Substitutions in a nanobody against F-box/WD repeat-containing protein 7

The nanobody covered a surface of F-box/WD repeat-containing protein 7 from Brachionus plicatilis where strands bearing tyrosine, cysteine and leucine meet loops rich in arginine, aspartate and serine. All structures and binding effects described here were computed rather than measured, and they may be mistaken.

Target sequence: MEFKQLRIGSRDLTIKIWNLNNSECINTLKGHTDSVYCLQLIDKNTLASGSRDLTIKIWNLNNSECINTLKGHTDSVYCLQLIEKNTLASGSYDHSIKIWKI

Starting nanobody: QVQLVESGGGLVQPGGSLRLSCAASGSSFIFLEMGWYRQAPGEQRESVASMYVQGIANYADSVKGRFTISRDNAKNTVALQMNSLKPEDTAVYYCHAFFGGRRGEYDYWGQGTQVTVSS

Computed backbone of the complex, before any changes:
């Protein structure tokens, strides 16, 4: 699965997933209420996204549904890193790094 | 106050190389995105290359394979290595940085550095 995070200079609150073989947009992930700043693939069917809306969302790529919303940061989430199979690290402009069991 | 200062512009022959550098001062935060725009006389300012804090780079089609962006997050610097330069690359190049915090999204611009590719 191939995707491109799109930051449009004005208000793209969605994540688009593209089939790079035919340049077709396969899916659009809607749910964040502000700009999406970072993405992390967790496995072939699961994506994490971090946003200026202060949340991390976990997505099922098969049906484009948000599985979970991770709350706790008090400023934008600007980076995500998968530490191991079920553990996600998030960095935020709130000056913290948070560790999430997923 | 955030200031972006570019360096490395100049006059070069077709086929030559230049390296642009940009340093940010007055900021205690890491920019989400840093990059380069350019504007030739009579043209709109256009994106040349950008890099997210996590290292994902984007390039305009016209420079792919010839230009390479890099950044040093610890020093808040971004650089553009420009190889195989063509007369069409002649423009003023602007450093750009983006910060998106809870209170607002901010774009910062340098004053620009001239790149001239001429025989």
């Amino acid at each position: 699965m191939e995707f491109k995070q799109l930051r449009i200079g004005s208000r793209d609150l969605t994540i688009k997933i593209w089939n790079l073989n035919n340049s077709e947009c396969i899916n659009t992930l809607k749910g964040h209420t502000d700009s999406v700043y970072c993405l992390q693939l967790i496995d072939k069917n699961t994506l994490a996204s971090g946003s200026r809306d202060l949340t991390i969302k976990i997505w099922n790529l098969n049906n484009s549904e948000c599985i979970n919303t991770l709350k706790g940061h008090t400023d934008s989430v600007y980076c995500l890193q998968l530490i191991e199979k079920n553990t996600l690290a998030s960095g935020s402009y709130d000056h913290s790094i948070k560790i999430w069991k997923i | 106050q955030v200031q972006l200062v570019e360096s490395g512009g100049g006059l070069v022959q077709p086929g030559g190389s230049l390296r642009l550098s940009c340093a940010a001062s007055g900021s205690s935060f890491i920019f989400l995105e840093m990059g380069w725009y350019r504007q030739a006389p009579g043209e709109q300012r256009e994106s040349v290359a950008s890099m997210y804090v996590q290292g994902i780079a984007n390039y305009a089609d016209s420079v792919k394979g010839r230009f390479t962006i890099s950044r040093d997050n610890a020093k808040n610097t971004v650089a553009l290595q420009m190889n195989s330069l063509k007369p069409e690359d002649t423009a003023v190049y602007y450093c750009h940085a983006f910060f998106g915090g809870r209170r607002g999204e901010y774009d910062y611009w340098g004053q620009g550095t001239q790149v001239t590719v001429s025989s």

Residues are numbered sequentially along each chain, not by an antibody scheme. In the starting model, Ile30 and Leu32 of the first binding loop, CDR1, made backbone hydrogen bonds to target Tyr93, while Gln54 of CDR2 met target Cys79 and Leu80. In CDR3, Phe98 and Phe99 lay against target Tyr37 and Tyr93, and the backbone from Gly100 to Arg102 bonded to target Ser76, Arg52 and Asp75. Each trial altered the best design so far, called the template, and was compared with it.

1. F99Q+R102M replaced Phe99, which lay against target Tyr93, and Arg102, which touched target Asp75 and made backbone hydrogen bonds to it and target Arg52. The predicted effect was negative. Met102 kept those bonds and reached target Leu54, but Gln99 only grazed Tyr93, and binder Phe98 and Gly100 lost contacts. Reduced aromatic packing may have been responsible, although neither substitution was tested alone.

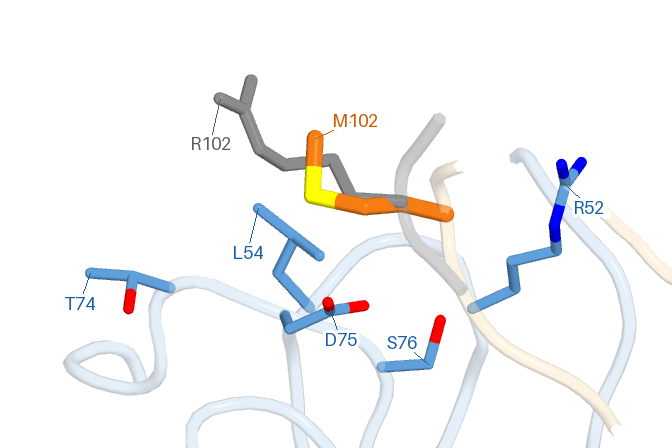
R102M near target Arg52, Leu54 and Asp75, with the old side chain gray, the new one orange and target residues blue. These views use one predicted model apiece and draw its polar contacts as dashes; the description keeps to bonds found in a majority of the models.

2. F98V+G100S changed the ring resting on target Tyr37 and the glycine whose backbone bonded to target Ser76. The variant scored far below the template. It could not be placed reliably on the target, so the cost of a smaller residue at 98 could not be separated from that of a side chain at 100.

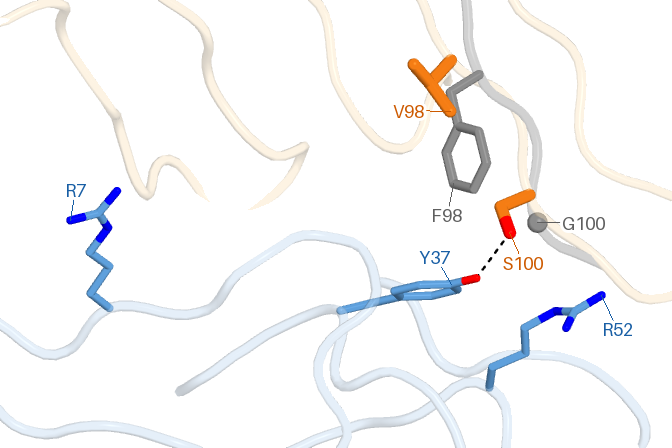
F98V+G100S with target Arg7, Tyr37 and Arg52.

3. F99L exchanged the ring against target Tyr93 for an aliphatic side chain. The predicted effect was neutral, and the template was retained. Leu99 still met Tyr93, and binder Phe29 and Ile30 gained packing while Phe98 and Gly100 lost contacts. A hydrophobic residue seemed sufficient here, even without a ring.

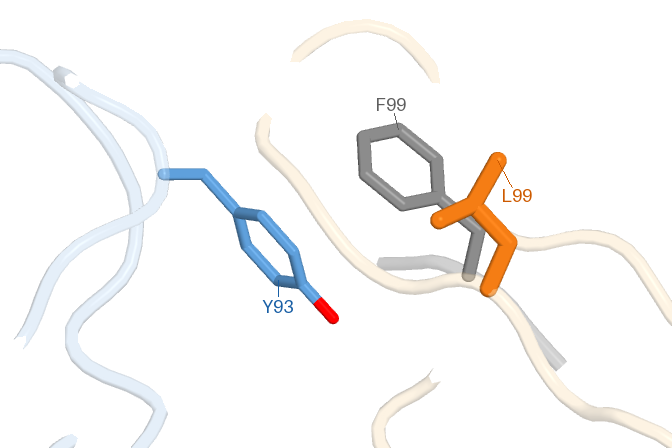
F99L beside target Tyr93.

4. F98S+F99D put polar residues in place of the phenylalanines covering target Tyr37 and Tyr93. The predicted effect was strongly negative. Ser98 made no lasting contact, Asp99 scarcely reached Tyr93, and the nanobody shifted, losing hydrogen bonds to target Arg52 and Ser35. New contacts elsewhere apparently could not replace the hydrophobic support for CDR3.

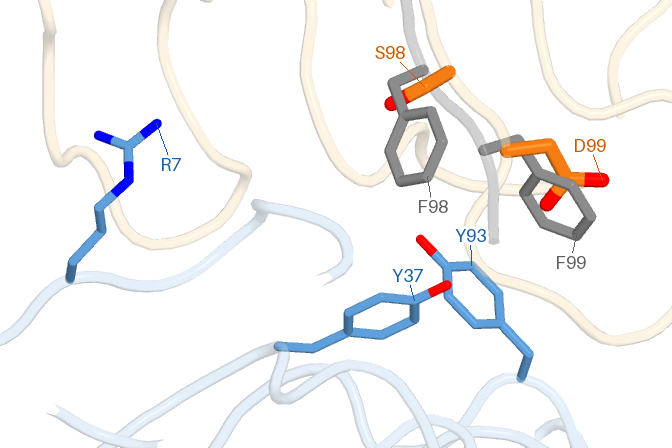
F98S+F99D with target Arg7, Tyr37 and Tyr93.

5. Y52S shortened a CDR2 residue that only brushed target Tyr37. This design scored far below the template and had no dependable binding pose. So light a contact did not explain the loss; the ring may have supported the shape of the nanobody's own loops.

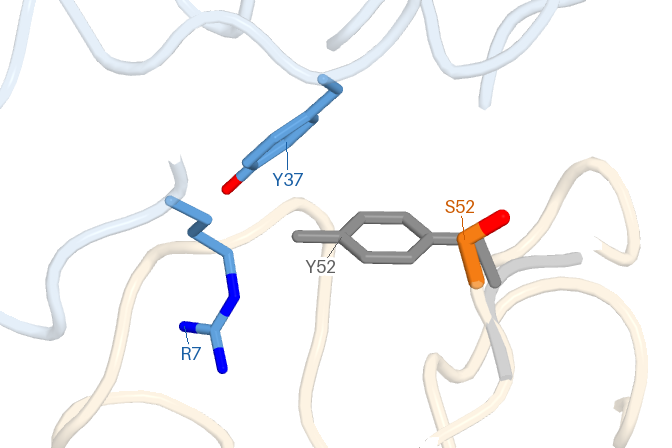
Y52S, overlaid on the earlier design's pose, near target Arg7 and Tyr37.

6. I30M+E33N altered Ile30, whose backbone bonded to target Tyr93, and Glu33, which had no consistent partner on the target. A large negative effect was predicted. The position of the nanobody became uncertain, leaving no contacts to show whether the loss of branching or of charge was responsible.

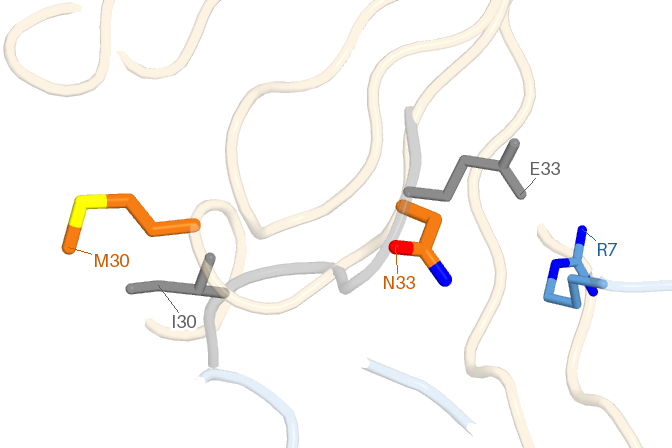
I30M+E33N, overlaid on the earlier design's pose, with target Arg7.

7. F31L+G100F replaced Phe31, in marginal contact with target Tyr93, and Gly100, the backbone partner of target Ser76. The pair scored far below the template, and no credible complex emerged. A bulky ring at 100 may have crowded the loop, though a contribution from Leu31 could not be excluded.

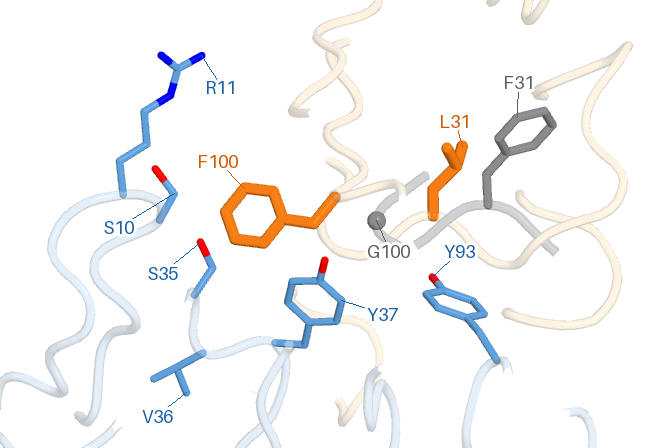
F31L+G100F with target Arg11, Ser35, Tyr37 and Tyr93.

8. L32V shortened the leucine that lay on target Tyr37 and bonded through its backbone to target Tyr93. The predicted effect was positive, and the variant became the template. Val32 kept those contacts and also packed against Tyr93, while binder Glu33, Tyr52 and Ile56 engaged target Ser10, Tyr37 and Leu39, respectively. The compact, branched side chain probably let CDR1 and CDR2 settle closer to the surface.

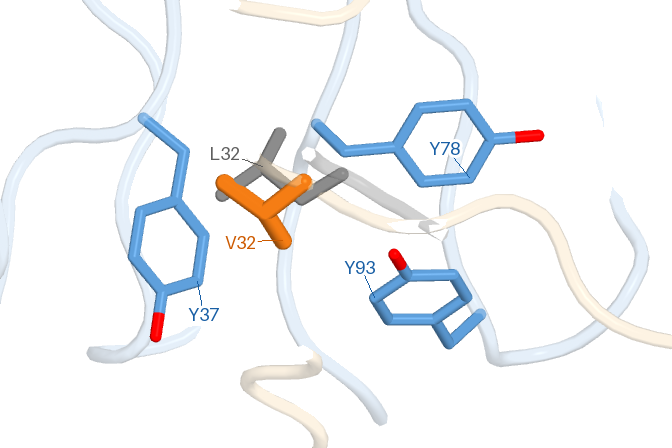
L32V among target Tyr37, Tyr78 and Tyr93.

9. R102L removed the charge from the residue that rested on target Asp75 and made backbone bonds to it and target Arg52. The predicted effect was strongly negative, with no reliable pose. Arginine may have suited the acidic neighbour, but the uncharged methionine of trial 1 had preserved the local contacts, so a long, flexible side chain may also have mattered.

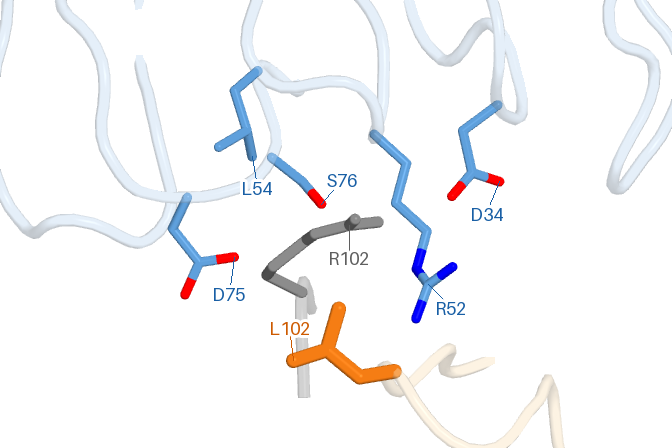
R102L, overlaid on the earlier design's pose, near target Asp34, Arg52 and Asp75.

10. V32G deleted the side chain lying against target Tyr37 and Tyr93. The result scored far below the template. Gly32 retained the backbone bond to Tyr93 but packed against neither ring, and binder Glu33 lost its bond to target Ser10. Taken with trial 8, this suggested an optimum size, with valine filling a space that glycine left empty and leucine fitted less well.

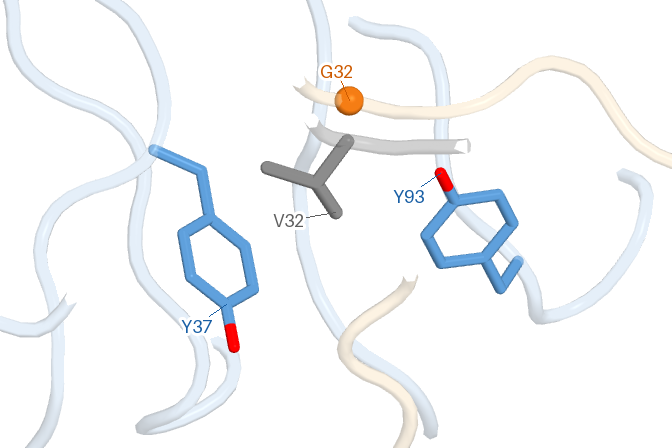
V32G beside target Tyr37 and Tyr93.

11. G100L added a side chain to the glycine whose backbone now bonded to target Tyr37 and Ser76. The predicted effect was large and negative. No trustworthy pose was found, and this time the change at 100 stood alone. Glycine probably permitted a close approach or a backbone turn that larger residues hindered, consistent with trials 2 and 7.

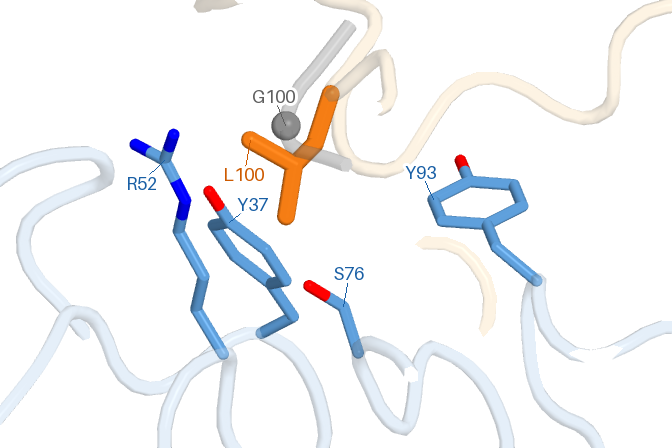
G100L with target Tyr37, Arg52, Ser76 and Tyr93.

12. S28T+V53F changed Ser28, which had no stable target contact, and Val53, which touched target Tyr78. The variant scored above the template and replaced it. Thr28 remained unengaged, whereas Phe53 spanned target Tyr78 and Cys79. Binder Ile30 gained packing on target Tyr93 as Val32 lost it, and binder Tyr52 bonded to the backbone of target Arg11. Broader coverage of the strand was a plausible cause, although this trial did not separate the substitutions.

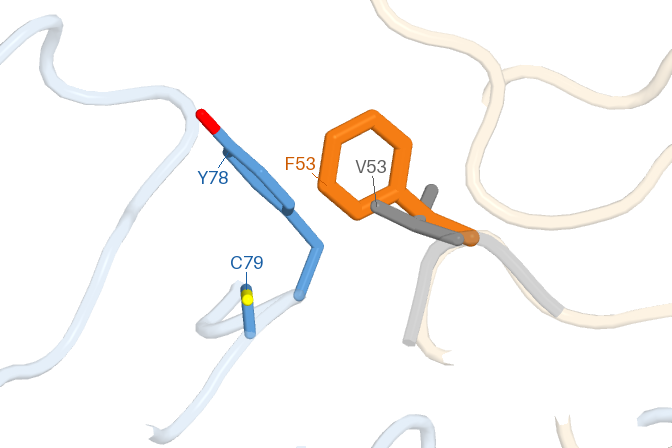
V53F beside target Tyr78 and Cys79.

13. F98L replaced a ring that by now contacted both target Arg11 and Tyr37. It scored about level with the template and was not carried forward. Leu98 kept only the Arg11 contact, but binder Val32 and Gly100 gained contacts with target Tyr93, and binder Arg102 a backbone bond to target Arg52. These gains may have offset the lost packing.

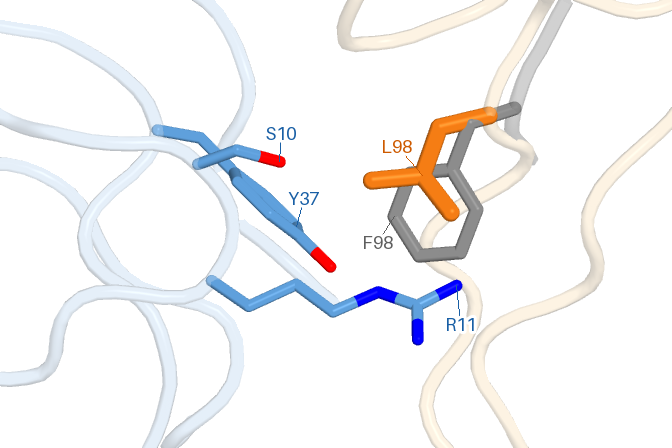
F98L near target Ser10, Arg11 and Tyr37.

14. F53V restored valine in place of the ring covering target Tyr78 and Cys79, leaving binder Thr28 unchanged. The predicted effect was negative. Val53 reached only Tyr78, and binder Tyr52 lost its bond to target Arg11. This reversal isolated the benefit of Phe53, which probably came from its longer reach across the strand.

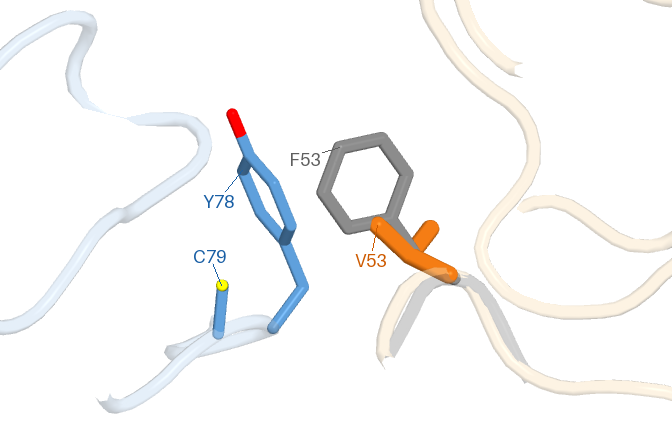
F53V beside target Tyr78 and Cys79.

15. V32F+F53P enlarged the valine contacting target Tyr37 and Tyr93 and replaced the ring on target Tyr78 and Cys79 with proline. The design scored far below the template, and its placement was unresolved. Phenylalanine may have overfilled position 32, while proline could have both reduced packing and distorted CDR2.

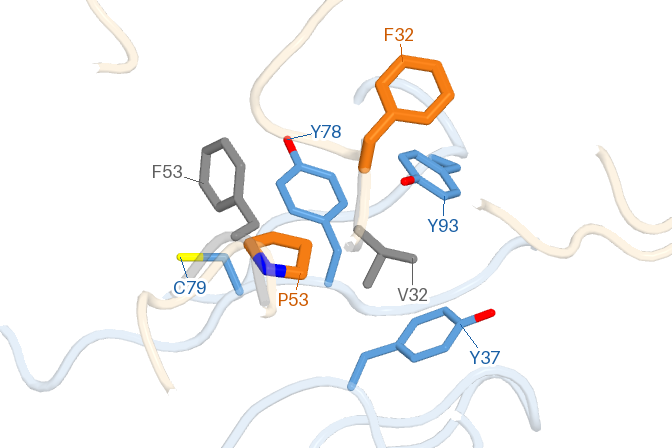
V32F+F53P, overlaid on the earlier design's pose, with target Tyr37, Tyr78, Cys79 and Tyr93.

16. Y52F+F98L altered binder Tyr52, which lay against target Ile8 and Tyr37 and bonded to the backbone of target Gly9 and Arg11, along with Phe98, which touched Arg11 and Tyr37. The predicted effect was positive, and both substitutions entered the template. Phe52 kept the packing without the hydrogen bonds, Leu98 rested on Arg11, and the contacts gained in trial 13 reappeared. Since F98L alone had been neutral, the gain pointed to Y52F, at least alongside Leu98. The contacts did not explain it, but burying the hydroxyl may have cost more than its bonds returned.

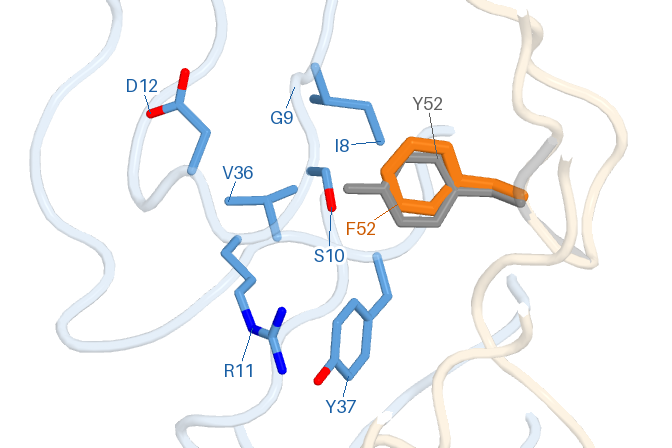
Y52F with target Ile8, Gly9, Arg11 and Tyr37.

17. I30V+G100Y trimmed the isoleucine against target Tyr78 and Tyr93 and replaced the glycine bonded to target Ser76 and Tyr93. The variant scored far below the template and yielded no convincing pose. This matched every other replacement of Gly100, although the part played by Val30 remained unknown.

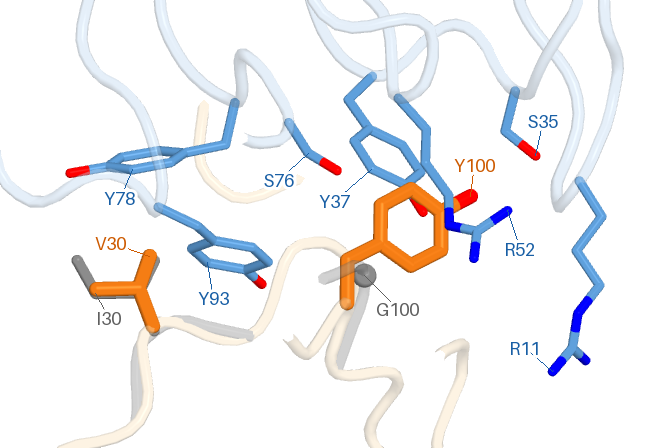
I30V+G100Y, overlaid on the earlier design's pose, with target Tyr37, Ser76, Tyr78 and Tyr93.

The best design came from trial 16 and carried S28T+L32V+Y52F+V53F+F98L. It scored far above the starting nanobody, and its interface was predicted with confidence.

Final nanobody: QVQLVESGGGLVQPGGSLRLSCAASGSTFIFVEMGWYRQAPGEQRESVASMFFQGIANYADSVKGRFTISRDNAKNTVALQMNSLKPEDTAVYYCHALFGGRRGEYDYWGQGTQVTVSS

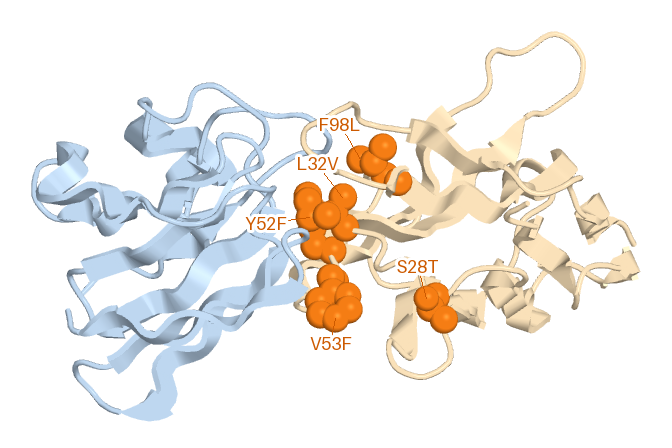
The final complex, with the target pale blue, the binder pale orange and side chains that differ from the start as orange spheres.

Overall, the predictions favored well-sized hydrophobic side chains around target Tyr37, Tyr78 and Tyr93. On the binder, this meant a compact valine at 32, phenylalanine at 52 against target Ile8 and Tyr37, and phenylalanine at 53 across target Tyr78 and Cys79. Either leucine or phenylalanine served at 98, beside target Arg11, and at 99, beside target Tyr93.

Polar contacts completed the modelled interface. The binder backbone from Gly100 to Arg102 bonded to the target loops, with glycine favored at 100 and arginine at 102. Binder Gln54 bonded to the backbone of target Leu39 and Leu80, and binder Glu105 and Asp107 formed salt bridges with target Arg11, although these positions were never varied. The predictions argued against adding a side chain at 100, removing the one at 32, or placing serine at 52 or leucine at 102. On the evidence of paired substitutions only, they also disfavored polar residues at 98 and 99.